Scientist: The target is the small ribosomal subunit protein bS6 from Bacillota, and the binder is a 63-residue minibinder.

Target sequence: MAEVKHSYETVFIVSMNQGEEGIAALVTKFKDLIAAHGTVESVDEWGKRRLAYPIAKQAEGYYTLINFQSNPEFTAELDRIYKITDGILRSLIIKKDERKLKPQKAEEKAPAAEAAQASEEAPEAAE

Starting design: SNYYSEESEEKIISRFRIILKALKQGDPEFALVVAEIFKEKSKNEEVKRILELIIKAIEKILQ

Here is the predicted structure of the unmutated complex.
């Protein structure tokens, strides 16, 4: 339980400039990298998505979400590899383990408590 | 909350934390696309409503 391994989620975006074969190769590269250093729990390929706003001159990207378990040291390595890999436009890694914060699952699932942290900007935009 | 959806409570919390992470990285466009994807995939109407509010807040940031 107080183990070396924690649960993580990562999202990364592959440039459409890689072409279909290049996109598949990069998705496979990161699936294999994660599997070599931990356990892949799921892979969800969200596919091609066009950004609505102009900051992305490449307004399209291929989005993949991977749920995995690994030791925390690997996440720094994964982040580093994302940043040096040609064709990766965006990436992030988030820890899913909540035990360090609180063992009370019911309070953390309350939409108001967690949603307030994640959505504190949202209420201002709504009104 | 609706536990009948395929979304566990842990998954829902992680989704919101992913959006926040993108914002903290200074990437509100990334956060926006992720929030819209999560809204599209969610089967929980309460979660969708919260995500709509978050999306509007991010759109305001992008102005």
């Amino acid at each position: 339980m107080a183990e070396v391994k924690h649960s993580y989620e990562t999202v990364f975006i592959v440039s459409m400039n890689q072409g279909e074969e290049g996109i598949a190769a990069l998705v496979t590269k990161f699936k294999d990298l994660i599997a070599a250093h931990g356990t892949v729990e799921s892979v969800d390929e969200w596919g091609k998505r066009r950004l609505a706003y102009p900051i992305a001159k490449q307004a399209e990207g291929y989005y993949t979400l991977i749920n995995f378990q690994s030791n925390p040291e690997f996440t720094a390595e994964l982040d580093r590899i994302y940043k040096i890999t040609d064709g990766i436009l965006r990436s992030l890694i988030i820890k899913k383990d909540e035990r360090k914060l609180k063992p009370q699952k019911a309070e953390e699932k309350a939409p108001a408590a967690e949603a307030a942290q994640a959505s504190e900007e949202a209420p201002e935009a709504a009104e | 909350s609706n536990y009948y959806s395929e979304e566990s409570e842990e998954k829902i919390i992680s989704r919101f934390r992913i959006i926040l992470k993108a914002l903290k990285q200074g990437d509100p466009e990334f956060a926006l696309v992720v929030a819209e994807i999560f809204k599209e995939k969610s089967k929980n109407e309460e979660v969708k409503r919260i995500l709509e509010l978050i999306i509007k807040a991010i759109e305001k940031i992008l102005q």

How does the binder sit?

Colleague: Every structure and binding effect here comes from prediction, not from laboratory measurement. The binder lays its first two helices against the target's strands. From helix 1, I18 touches target V11, L92 and I94, K21 touches L92, and Q25 hydrogen-bonds to the backbone of S91. In the following loop, D27 forms a salt bridge with target R90. Helix 2 sets F30 among target V11, I13 and R90 to L92, then runs past Y63, W46 and R49. From helix 3, E59 reaches target Y53.

Scientist: Each mutant is compared with the template, the best design so far, and mutations use binder numbering. What does R17K do? That helix 1 arginine rests on target I94 and forms a salt bridge with E114.

Colleague: The predicted effect is positive, so this becomes the template. The pose shifts, and K17 keeps I94 while trading the salt bridge for a hydrogen bond to the backbone of target K95. Binder F38 also gains target L65. A strand backbone may be a steadier partner than E114 out in the tail.

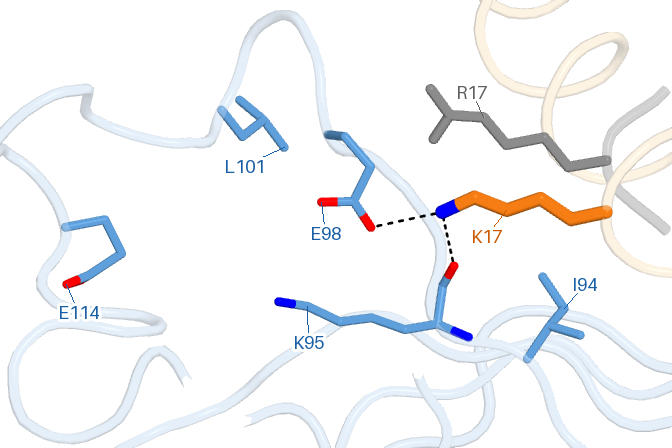
R17K near target I94, K95 and E114, with the old side chain gray, the new one orange and target residues blue. Here and below, any dashes link polar atoms that lie close in one sampled model; the text goes by what most predictions agree on, which may be fewer bonds.

Scientist: How about F30Y, where the ring lies among target V11, I13, R90, S91 and L92?

Colleague: It is computed to be strongly unfavorable. Y30 hydrogen-bonds to the backbone of V11 instead of packing against that residue. The binder moves, and Q25 loses its bond to target S91. A hydroxyl probably fits poorly in this largely nonpolar spot, even with a partner.

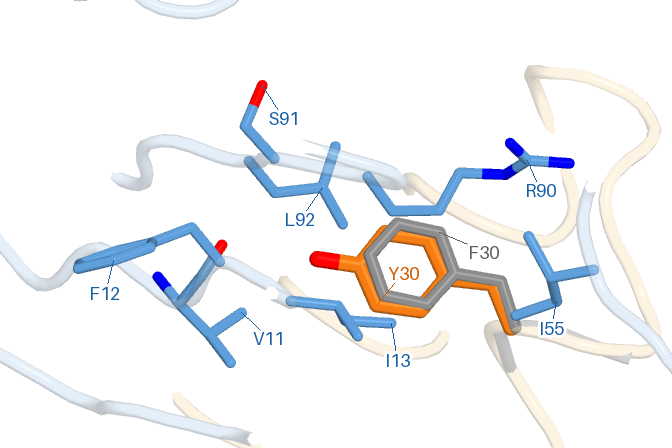
F30Y among target V11, I13 and R90 to L92, with the old binder laid onto the new pose.

Scientist: And K17Y/F30W? That replaces the same ring, plus the lysine touching target I94 and K95.

Colleague: The predicted effect is strongly negative. Y17 keeps I94 but loses the backbone bond, while W30 gains target Y63 and gives up V11. Either could be responsible, though both larger rings at position 30 lose the packing on V11.

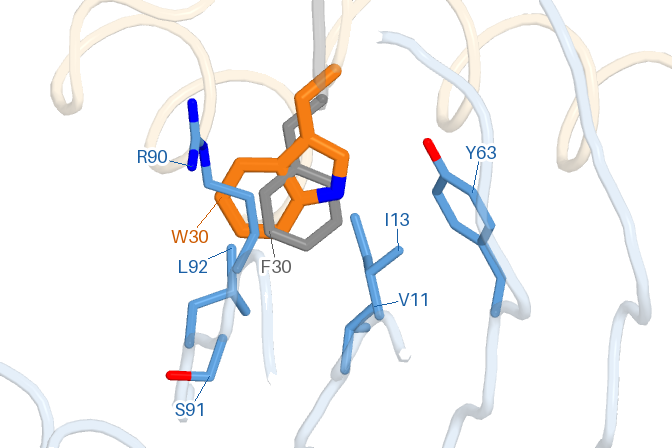
F30W with target V11, I13, Y63 and R90 to L92.

Scientist: E9D/K21N shortens two helix 1 residues. Binder E9 has no stable contact, and K21 lies across target L92 and I94.

Colleague: That pair is computed to be highly unfavorable. D9 stays free and N21 keeps both neighbors, but the pose changes, separating binder I18 from target L92 and F30 from S91. Both new residues are poorer helix formers, which might matter, but their effects can't be separated.

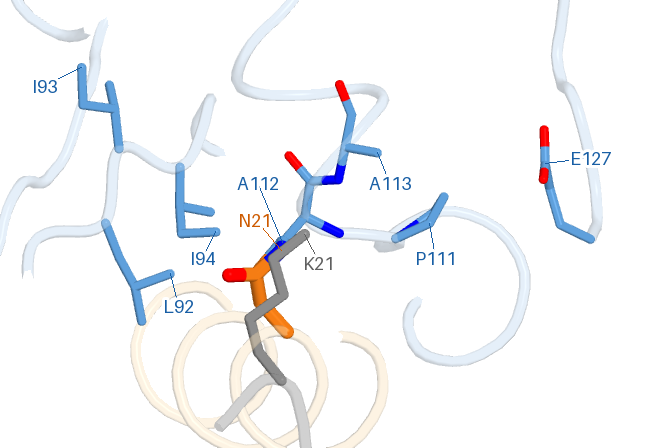
K21N beside target L92, I93 and I94.

Scientist: What if that lysine over L92 and I94 changes alone, in K21L?

Colleague: The predicted effect is negative by a wide margin. L21 touches only L92, and binder Q25 loses its backbone bond. Lysine's long, flexible chain may span this strand in a way that shorter side chains can't quite reproduce.

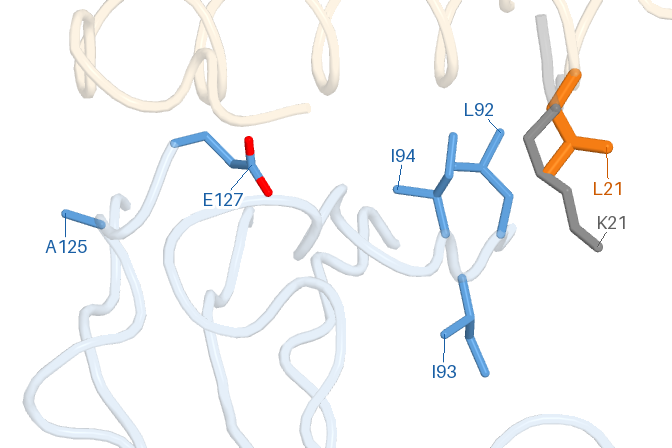
K21L alongside target L92 to I94.

Scientist: What about E9P/I18M? Binder E9 is free, while I18 contacts the target's own E9, along with V11, L92 and I94.

Colleague: This mutant is computed to be unfavorable. P9 makes no lasting contact, and M18 adds target T10 and L65, but the binder shifts, losing the links from Q25 to S91 and E59 to Y53. Proline could disturb helix 1, or methionine could alter its seating.

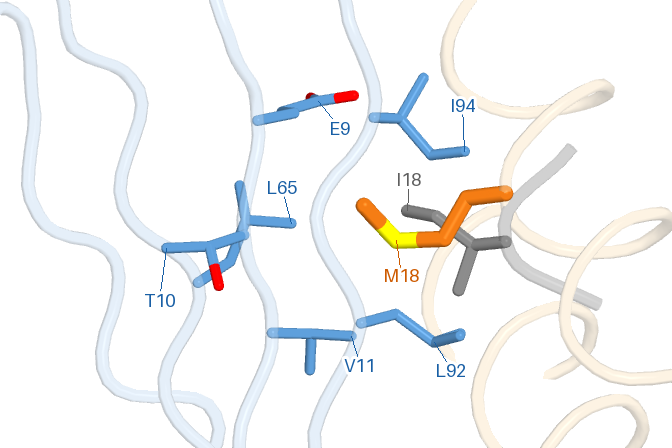
I18M amid target E9, T10, V11, L65, L92 and I94.

Scientist: E29K reverses a charge on helix 2, where the glutamate leans on target L51. What follows?

Colleague: A large negative effect is predicted. K29 moves to target Y53, and in the altered pose binder K17, Q25 and E59 lose contacts with I94, S91 and Y53. The target carries several lysines and arginines around this loop, so added positive charge may be unwelcome.

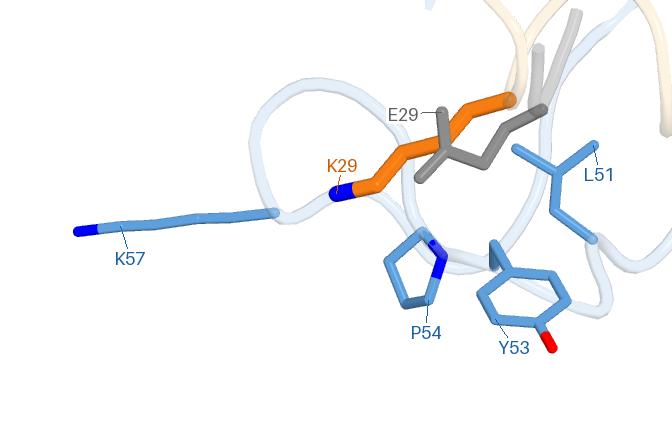
E29K near target L51, Y53 and K57.

Scientist: Further along helix 2, F38 touches target W46 and L65, and E40 pairs with R49. How does F38E/E40K fare?

Colleague: It is computed to be severely unfavorable, and the model can't place the binder reliably, so there are no new contacts to read. Plausibly, a charge replacing the aromatic ring and a lysine facing an arginine both work against it.

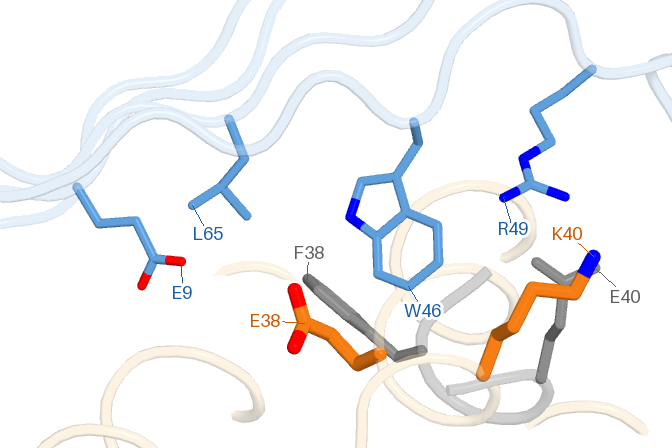
F38E/E40K with target W46, R49 and L65.

Scientist: Take V33I/E59W. V33 sits against target L51 and Y63, and E59 both packs against and hydrogen-bonds to Y53.

Colleague: Here the predicted effect is negative. I33 keeps the same neighbors, and W59 touches Y53 without the hydrogen bond. Binder Q25 also loses its bond to S91. The lost polar contacts may explain it, but neither mutation is isolated.

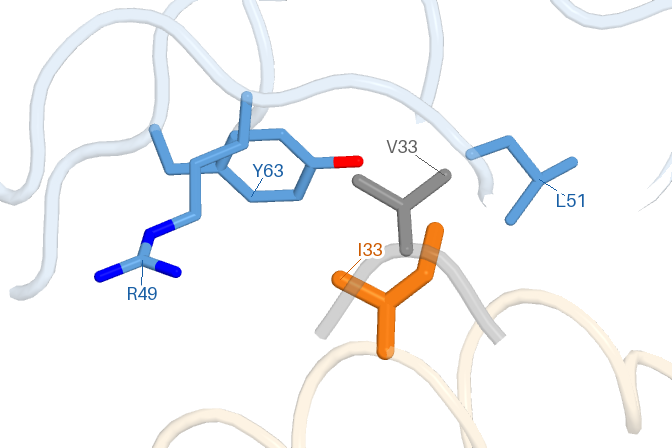
V33I next to target R49, L51 and Y63.

Scientist: And E10Y/F38M? E10 on helix 1 only grazes target D97, while F38 meets W46 and L65.

Colleague: The pair is computed to be very unfavorable. Y10 reaches target K100 and L101, but M38 holds no consistent contact, and the shifted binder loses its Q25 and E59 contacts. Both mutants lacking F38 do badly, suggesting the ring matters, though each carries another change.

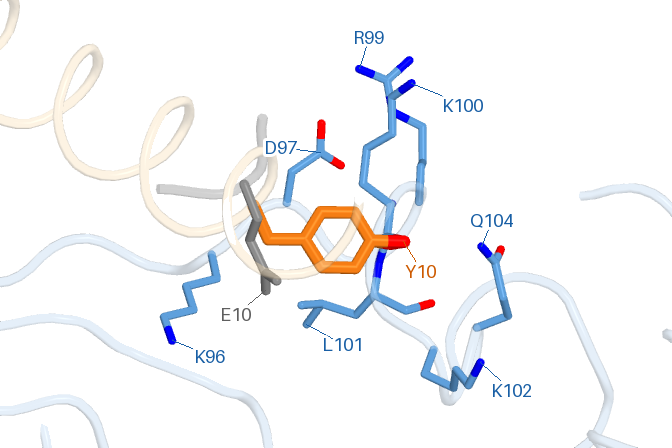
E10Y near target D97, K100 and L101.

Scientist: I37L only moves a branch, on a helix 2 residue touching target W46, R49 and Y63. Does that register?

Colleague: It does, and the predicted effect is negative. L37 keeps those neighbors, but the pose changes. Despite new contacts elsewhere, binder I18 leaves target V11 and Q25 loses S91. Side-chain shape here probably helps set how the whole binder rests.

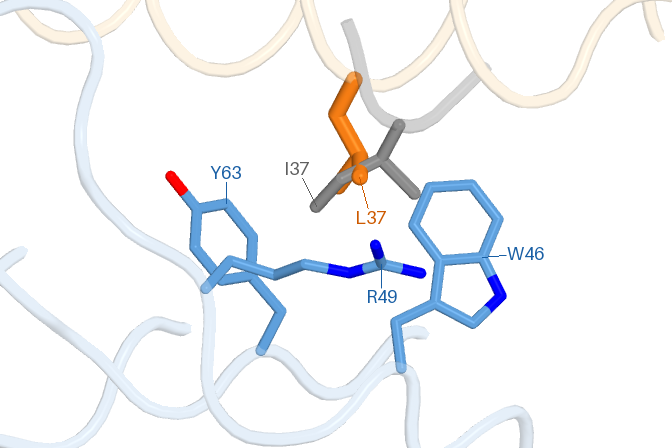
I37L against target W46, R49 and Y63.

Scientist: What happens with I18M/Q25R? I18 covers target E9, V11, L92 and I94, and Q25 bonds to the S91 backbone.

Colleague: It is computed to be unfavorable. M18 gains T10 and L65 but leaves L92, which R25 now touches while keeping the backbone bond. Binder F38 loses L65 and E59 loses Y53. Methionine's extra reach brings no net gain in either pairing.

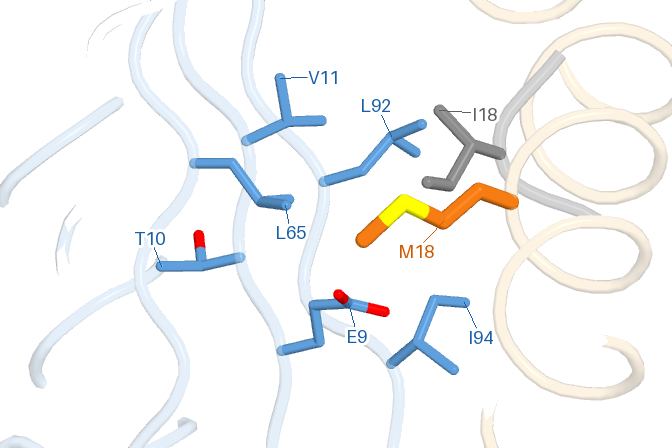
I18M surrounded by target E9, T10, V11, L65, L92 and I94.

Scientist: A22 on helix 1 just brushes target L92. What does A22Y give?

Colleague: A strongly negative predicted effect, with no trustworthy binding arrangement. The likely reason is that alanine occupies a tight space where a tyrosine ring can't fit. A light contact needn't mean spare room.

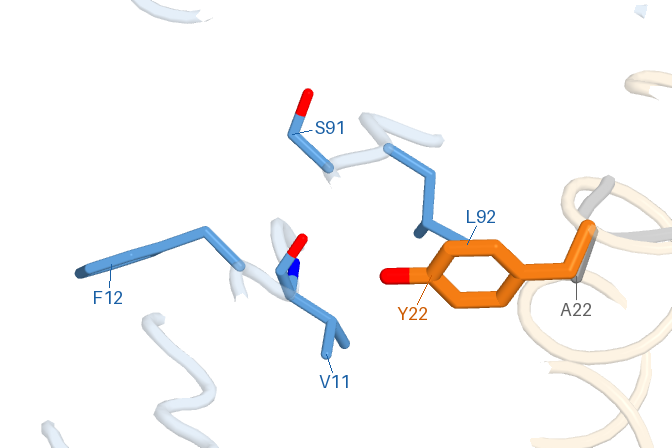
A22Y near target V11, S91 and L92, with the mutant laid onto the earlier design's pose.

Scientist: S5Y/K24E changes one residue in the opening loop and one on helix 1, neither in regular contact with the target.

Colleague: This is computed to be favorable and becomes the template, retaining K17. Y5 packs against target D44 and hydrogen-bonds to both D44 and W46, while E24 stays free. The pose shifts, taking binder K17 off I94 and F38 off L65. The tyrosine looks like a new anchor, but E24 could contribute through charge, so neither earns sole credit.

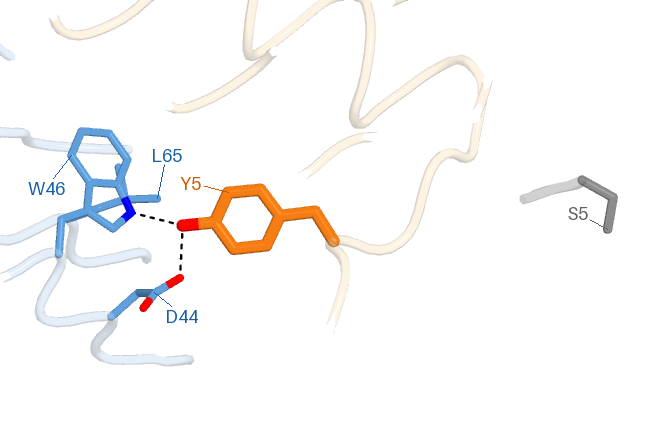
S5Y with target D44, W46 and L65, the old binder laid onto the new pose.

Scientist: On that template, what about Q25R/E59K? Q25 bonds to the target S91 backbone, and E59 rests on Y53.

Colleague: The predicted effect is heavily negative. K59 still touches Y53, but in a shifted pose R25 loses the bond, lies on L92 and approaches target K83, a like charge. Binder I18 also leaves L92. Repulsion may contribute.

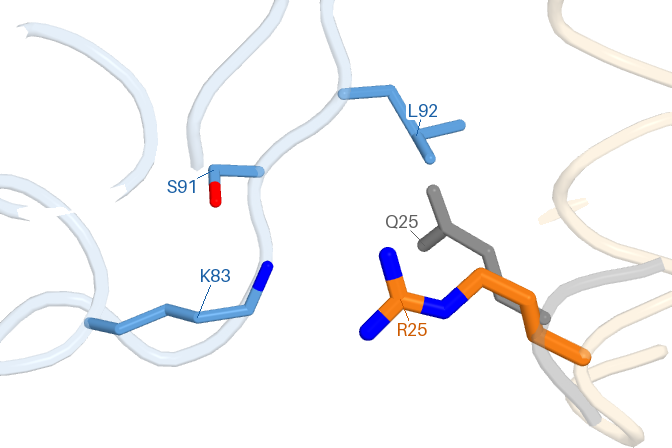
Q25R near target K83, S91 and L92.

Scientist: And Q25R alone, replacing that same partner of S91?

Colleague: It too is computed to be strongly unfavorable, so E59K isn't needed for a large loss. R25 keeps the backbone bond and touches L92, while binder I18 loses L92 and V34 loses W46. In all the arginine mutants, position 25 gains L92 and position 18 loses it, which suggests the longer side chain disrupts helix 1 packing.

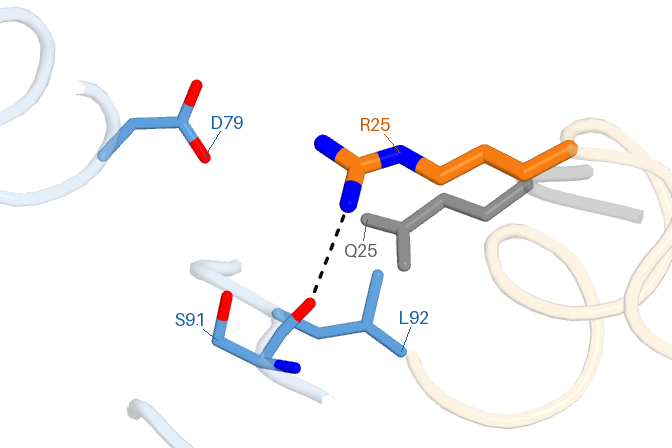
Q25R beside target D79, S91 and L92.

Scientist: How does V34L do? That helix 2 valine touches target W46.

Colleague: Its predicted effect is negative. L34 still meets W46, but the binder shifts, and target Y63 contacts I37 instead of F30. The added bulk may nudge helix 2, although the contacts don't settle the cause.

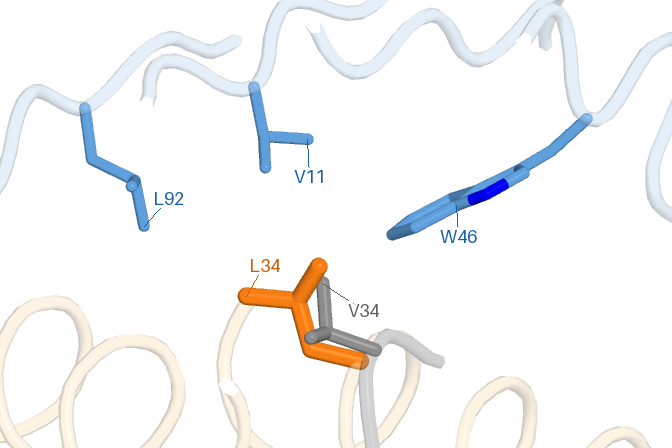
V34L with target V11, W46 and L92.

Scientist: Which design is best overall?

Colleague: The one carrying S5Y/R17K/K24E. It is computed to be far more favorable than the start, with a confidently predicted interface.

Final design: SNYYYEESEEKIISRFKIILKALEQGDPEFALVVAEIFKEKSKNEEVKRILELIIKAIEKILQ

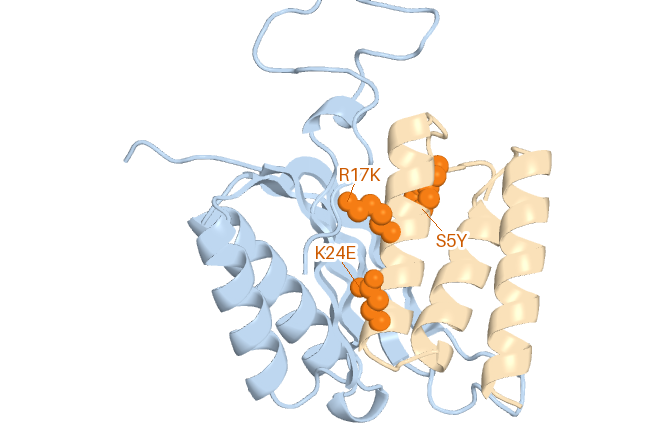
The whole final complex, with the target pale blue, the binder pale orange and side chains that differ from the start as orange spheres.

Scientist: So what does this target want from a binder?

Colleague: The predictions favor closely fitted nonpolar side chains across its strands: binder F30 among target V11, I13 and L92, I18 on L92 and I94, and V34, I37 and F38 around W46. They favor a small residue at 22 and a long lysine at 21.

Around those, the favored design has polar anchors. Binder K17 and Q25 bond to the target backbone at K95 and S91, D27 and E40 pair with R90 and R49, and Y5, introduced alongside E24, reaches D44 and W46.

The predictions argue against larger side chains at 22, 30 and 34, reshaping I37, and positive charge at 25 or 29. Replacing I18, F38 or E40 also looks risky, though that evidence comes only from paired mutations. Above all, avoid gaining a local contact at the cost of how the rest of the binder sits.